# Mutating a nanobody against a Ruminococcus DUF4440 protein

Our target was a DUF4440 domain-containing protein from Ruminococcus, or possibly one domain of it.

Target sequence: MLWREQKTNGMIYPESSEESAVLKAFETMQQAMIDKDMDTLDKVIKAGTIFTHMSGKQQTKAEYFAEIKNGTLNYYGYHIADLFISVDEDHAVLTCTTTLDANVYGFSGSWDLHTNAYFEKTNGEWIYCNNQER

Starting nanobody: QVQLQESGGGLVQAGGSLRLSCAASGNSFSNQLMGWYRQAPGKEREFVAAINNDGETRYADSVKGRFTISRDNAKNTVYLQMNSLKPEDTAVYYCASILNNYWGQGTQVTVSS

A model of the two together, with the target as the first chain:
């Protein structure tokens, strides 16, 4: 669907205040990862969110944060392309190609990730969550 | 949408060799961190090997010196050459695009003594 609906220049800009707020939430999360701003990360990621370690094991939010703090995960920059945002009441999906510049688990690189990020609105704020909690 | 399909599994005697392949379809994987994982019955899935987009590799200690990961970006394929196989290597082997958390359906490797 995203590839079939490519808009001008391969990117769809936010058209509403809610779409803009979701994009802002996603970018806030990315920048907090880059800055190692753990207080911001804690606020923008829902409790109980599960991450995947390079070993293939699931990590709790706290375990994931520890790897950012200890330098196992280091994020330097990102670029967003082919952006699409869908908002349905208090739930949102952001899809894009995220080019991530990072050093993770000792690998350095710039990688194209297929981003499919889920958000829910809690107390007026868009919070990143797992896709299984829609 | 990226799909990963493993092949090359089978039954082999201890000391033997197998070569696994993982074909990616849909989008190019040339700018991806790729890996192999395995899961034996009753055990958690474990890391086997990874290869970065620049060709740098990493291996689990249990397979170092016996397994070699490689990639052919022109064919969108990742390989796992497995030599000196042991019964302990028996598992379903999965290909992954690690940072995207995309997984294949797996291929069975069975090593008989």
């Amino acid at each position: 669907m995203l590839w079939r609906e490519q808009k001008t220049n391969g990117m769809i800009y936010p058209e509403s205040s809610e779409e803009s707020a979701v994009l802002k939430a996603f970018e806030t999360m990315q920048q907090a990862m880059i800055d190692k701003d753990m207080d911001t990360l804690d606020k923008v990621i829902k409790a109980g969110t599960i991450f995947t370690h390079m070993s293939g094991k699931q990590q709790t939010k706290a375990e994931y944060f520890a790897e950012i703090k200890n330098g196992t995960l280091n994020y330097y920059g990102y670029h967003i392309a082919d952006l699409f945002i869908s908002v349905d009441e208090d739930h949102a999906v952001l899809t894009c190609t995220t080019t991530l510049d990072a050093n993770v688990y000792g690998f350095s690189g710039s990688w194209d990730l297929h981003t499919n990020a889920y958000f829910e609105k809690t107390n007026g704020e868009w919070i990143y969550c797992n896709n299984q909690e829609r | 949408q990226v799909q990963l399909q493993e092949s090359g599994g089978g039954l082999v005697q201890a000391g033997g060799s197998l070569r696994l392949s993982c074909a990616a379809s849909g989008n190019s994987f040339s700018n991806q961190l790729m890996g192999w994982y395995r899961q034996a019955p009753g055990k958690e899935r474990e890391f086997v090997a990874a290869i970065n987009n620049d060709g740098e590799t990493r291996y689990a200690d249990s397979v170092k010196g016996r397994f070699t990961i490689s990639r052919d970006n022109a064919k969108n394929t990742v390989y796992l050459q497995m030599n000196s196989l042991k019964p302990e290597d028996t598992a379903v082997y999965y290909c992954a695009s690690i940072l995207n958390n995309y997984w294949g359906q797996g291929t069975q490797v069975t090593v008989s003594s």

The site lay mostly on strands, with the target's F107, W111 and L113 offering nonpolar surface and its M54 sitting in a loop. Numbering runs sequentially along each chain, without an antibody scheme.

Every structure and change in binding you will meet came from computation, not experiment. Mutations were always on the nanobody, and each mutant was compared with the parent sequence, the best design up to then.

## L33V

With L33V in place, the target was predicted to be engaged far worse than by the parent sequence. This CDR1 leucine had rested against the target's F107 and W111, and the mutant gave no reliable pose. Valine is still nonpolar, but perhaps too short to reach both rings.

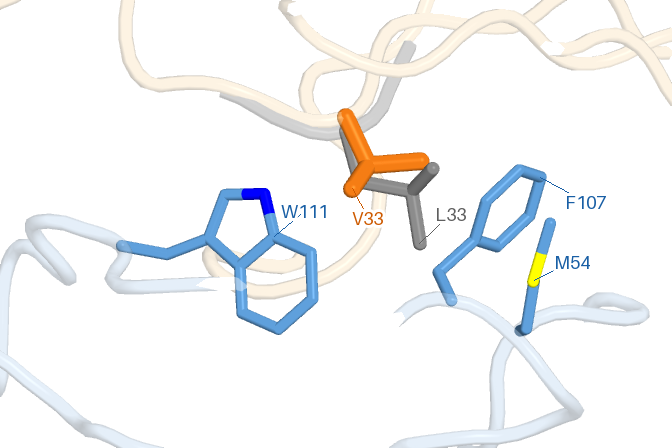
L33V near the target's M54, F107 and W111, with the old side chain gray, the new one orange and target residues blue. Here and below, any dashes link polar atoms that lie close in one sampled model; the discussion ignores those that don't recur across predictions.

## L99R

The verdict on L99R was a large predicted destabilization of binding. In CDR3, L99 had lain against the target's V104, W111 and L113. The mutant could not be placed confidently, plausibly because arginine brought a charge to a greasy patch.

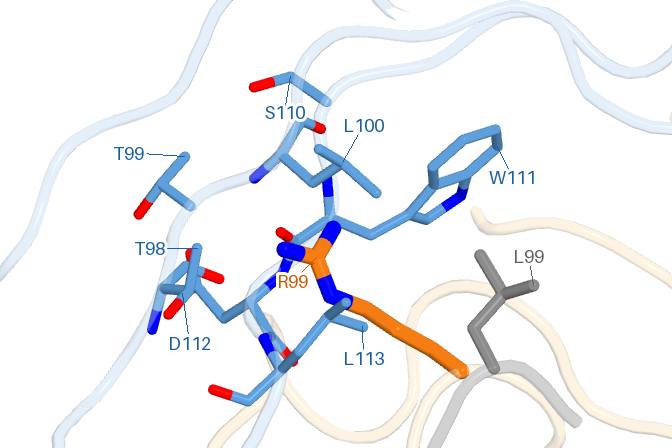
L99R, overlaid on the parent's pose, near the target's L100, W111 and L113.

## N31Y, Q32K and L99Y

Predicted binding by the N31Y, Q32K, L99Y mutant trailed far behind the parent's. In CDR1, N31 had hydrogen-bonded to the target's backbone at S110 and D112, and Q32 at D112. Both changed along with the nonpolar L99, and with no trustworthy pose, we cannot apportion the blame.

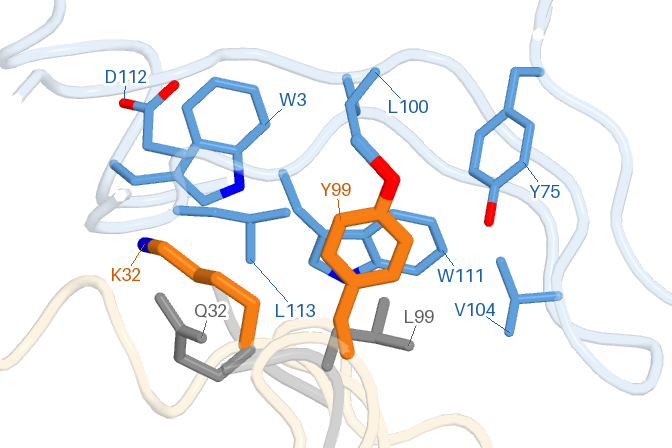
L99Y and Q32K near the target's V104, W111, D112 and L113.

## R58I, L99D and Y102F

With R58I, L99D and Y102F, modelled engagement was much poorer, and the pose uncertain. R58, in CDR2, had hydrogen-bonded to the backbone of the target's Y105 and G106, which an isoleucine side chain cannot do. Y102, in CDR3, had touched the target's H114. Aspartate at the nonpolar position 99 is another suspect, but no mutation was isolated.

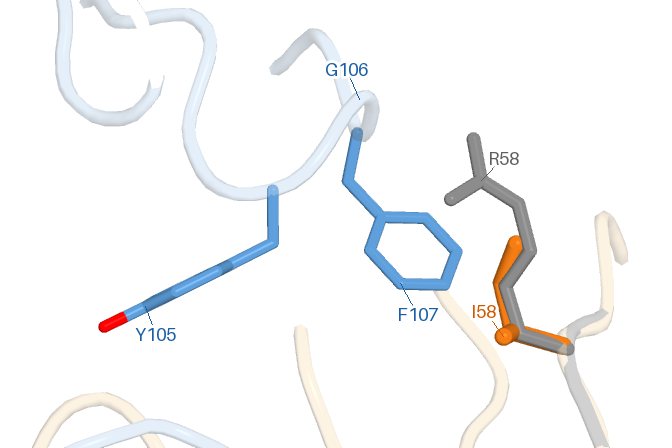
R58I, overlaid on the parent's pose, near the target's Y105, G106 and F107.

## N100I

N100I was computed to be strongly destabilizing for binding. This CDR3 asparagine had leaned on the target's L113 and hydrogen-bonded to the backbone of H114. No dependable pose emerged; isoleucine may suit a leucine neighbor, but it has no polar group to offer.

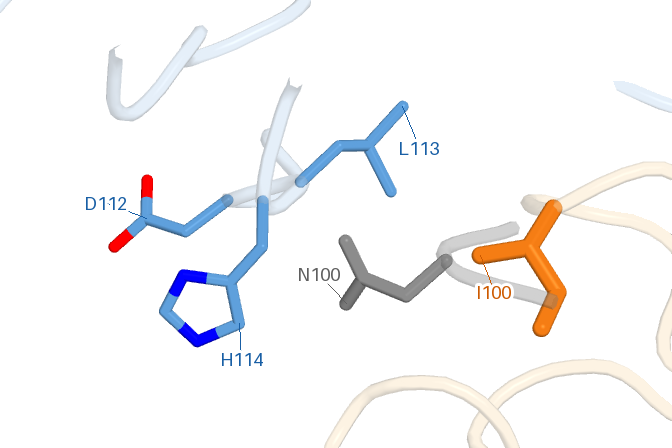
N100I beside the target's D112, L113 and H114.

## N100W

Predicted binding by the N100W mutant fell far short of the parent's, again without a clear pose. Tryptophan can donate a hydrogen bond, but its bulk may not fit where a compact amide had met the target's backbone.

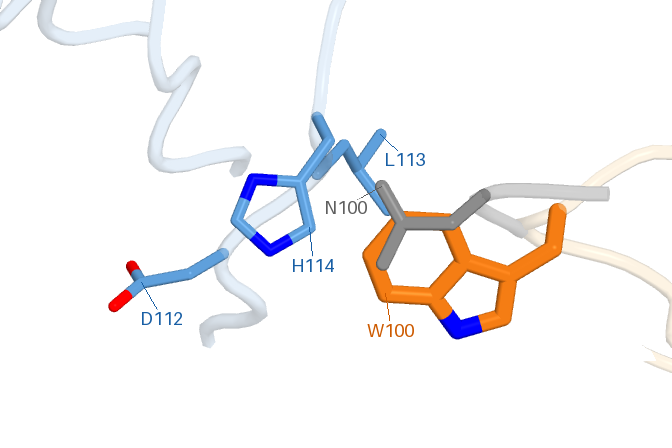
N100W beside the target's D112, L113 and H114.

## Q32K

With Q32K alone, the target was predicted to be held much less well, and the placement was unreliable. You might expect lysine to suit the target's acidic D112, but glutamine had bonded to that residue's backbone. A charged amine may be a poor substitute for an amide there.

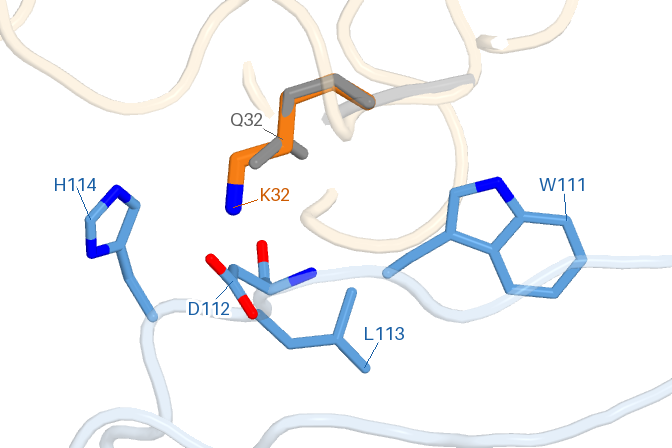
Q32K, overlaid on the parent's pose, near the target's W111, D112 and H114.

## A50Y

A50Y came out as heavily destabilizing for predicted binding. This small CDR2 residue had sat against the target's F107. The mutant had no convincing pose, and I would infer that there was no room for another ring.

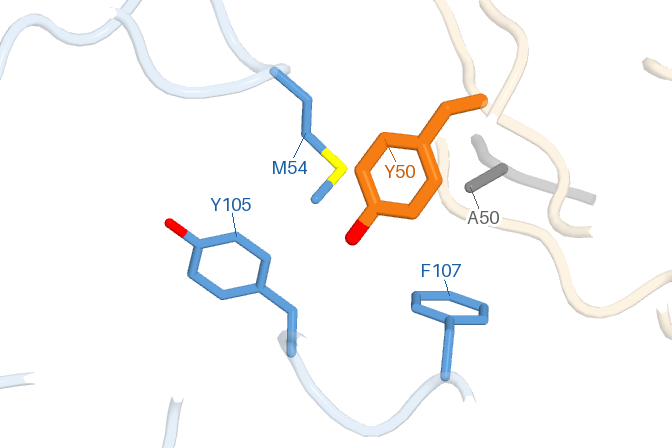
A50Y near the target's M54, Y105 and F107.

## L33F

Modelled binding by the L33F mutant lagged far behind the parent's, with no settled pose. Phenylalanine might have stacked with the target's F107 and W111, yet it fared badly, as valine had. That suggests leucine's shape mattered, beyond its being nonpolar.

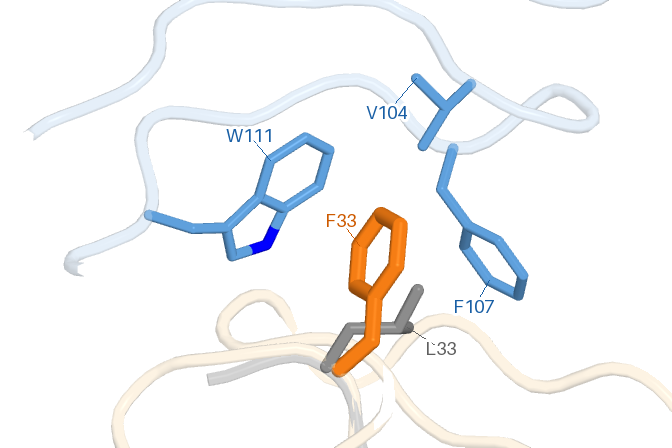
L33F, overlaid on the parent's pose, near the target's V104, F107 and W111.

## L33A, E56M and Y102G

With L33A, E56M and Y102G, predicted engagement dropped sharply and the pose was unresolved. Alanine and glycine cut back side chains that had met the target's F107, W111 and H114, while methionine replaced a CDR2 glutamate touching F107. Shortening L33 fits the valine result, though any of the three could have contributed.

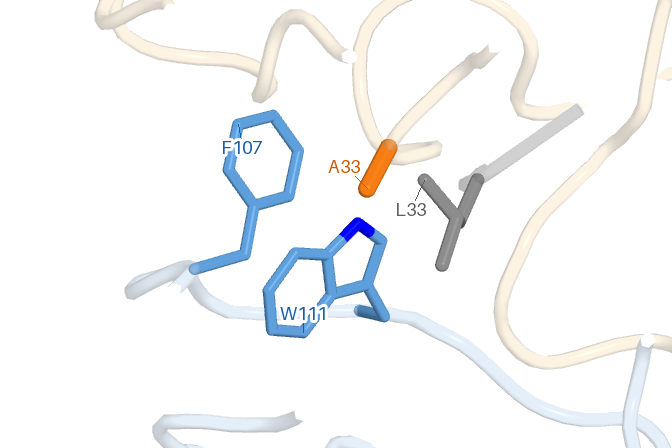
L33A near the target's F107 and W111.

## E56D, R58K and N101T

Together, E56D, R58K and N101T were predicted to be stabilizing for binding. The shorter D56 still touched the target's F107. K58 gave up arginine's backbone hydrogen bonds and rested against the target's G106 and F107. In CDR3, T101 kept asparagine's contact with the target's T52, while the nanobody's Y102 lost touch with H114.

These conservative swaps preserved charge and polarity, but the contacts do not explain the gain, and none can take sole credit. This mutant became the parent sequence.

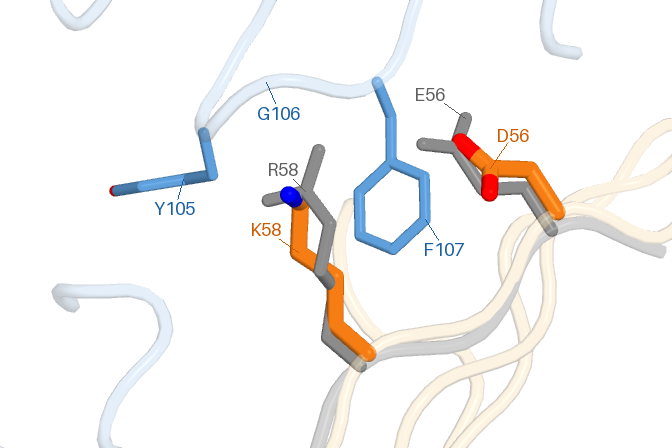
R58K and E56D near the target's Y105, G106 and F107.

## N100H

Predicted binding by the N100H mutant was far below that of the new parent, with no reliable placement. Histidine is polar, so polarity alone seemed insufficient beside the target's L113 and H114. All three replacements point toward a need for asparagine's particular size and bonding geometry.

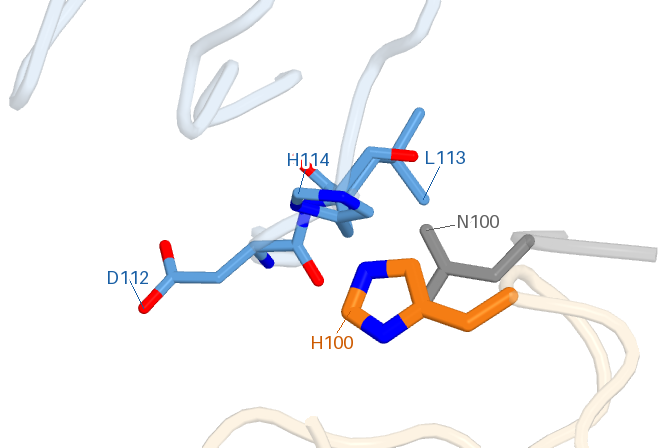
N100H beside the target's D112, L113 and H114.

## Q32V, L33H and D56E

With Q32V, L33H and D56E, the target was engaged far worse in the prediction, and the pose was doubtful. Valine removed the amide at the target's D112, and histidine put a polar ring by its F107. D56E restored the starting residue, making the other two likelier, though unproven, causes.

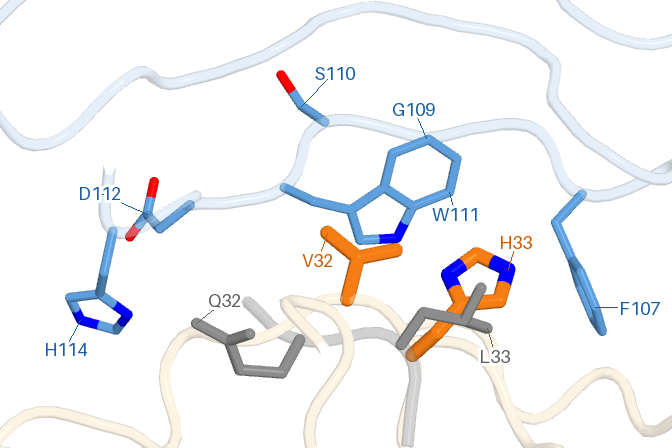
L33H and Q32V, overlaid on the parent's pose, near the target's F107, W111 and D112.

## L33R

L33R was predicted to destabilize binding severely, leaving no credible pose. In this parent, L33 had contacted the target's F107. Arginine can lie against aromatic rings, but its length and charge probably suited this spot poorly.

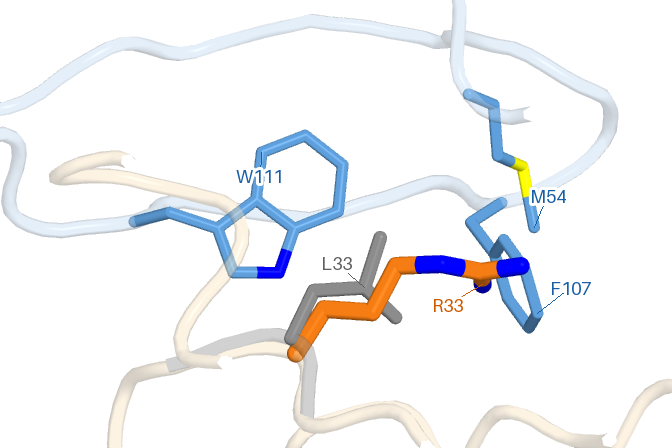
L33R, overlaid on the parent's pose, near the target's M54, F107 and W111.

## N52G

Predicted binding by the N52G mutant surpassed the parent's. This CDR2 asparagine had touched the target's F107 and hydrogen-bonded to W111 and the backbone of S108. Glycine only grazed the two rings, but the nanobody's N53 now settled against W111. Perhaps the added room or flexibility let the loop sit more closely, outweighing the lost bonds. This mutation was kept.

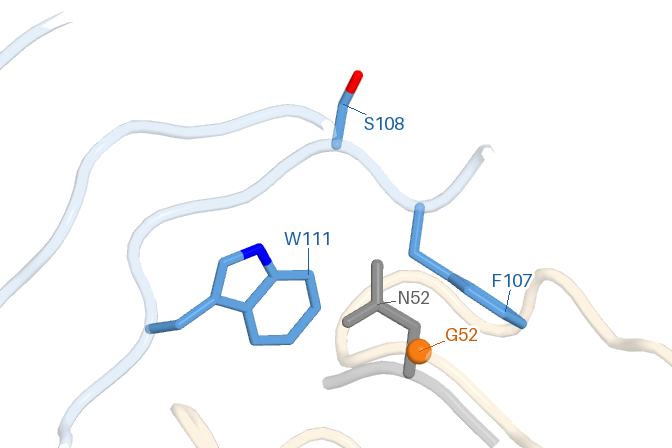
N52G near the target's F107, S108 and W111.

## What this target wants

The best design overall carried N52G, E56D, R58K and N101T. It had a confidently modelled interface and was predicted to bind far better than the starting nanobody.

Final sequence: QVQLQESGGGLVQAGGSLRLSCAASGNSFSNQLMGWYRQAPGKEREFVAAIGNDGDTKYADSVKGRFTISRDNAKNTVYLQMNSLKPEDTAVYYCASILNTYWGQGTQVTVSS

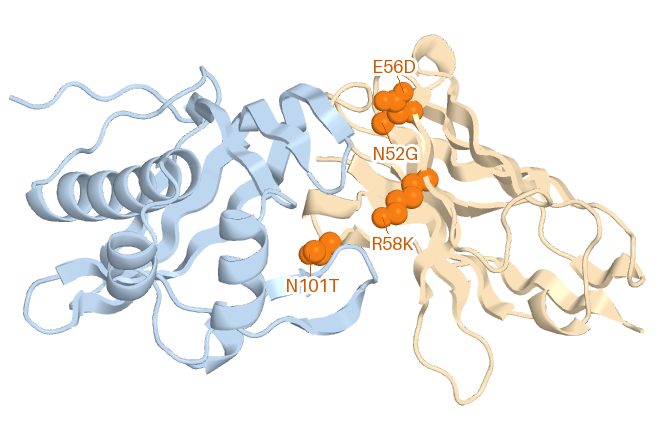
The final complex, with the target pale blue, the nanobody pale orange and side chains that differ from the start as orange spheres.

The predictions favor leucines at nanobody positions 33 and 99, covering the target's V104, F107 and W111. Around F107 they favor small residues at 50 and 52, with D56 and K58 alongside, although those two were adopted only together with T101.

They also favor amides at nanobody positions 32 and 100, bonding to the target's backbone at D112 and H114, with the nanobody's S28 and N31 also bonding to D112. Its Y37, F47 and I98 met the target's M54 and S55, but were never varied.

What the predictions argue against is resizing L33, putting charge at 33 or 99, adding bulk at 50, or replacing the amides at 32 and 100. And not every hydrogen bond needed saving: both predicted gains gave some up.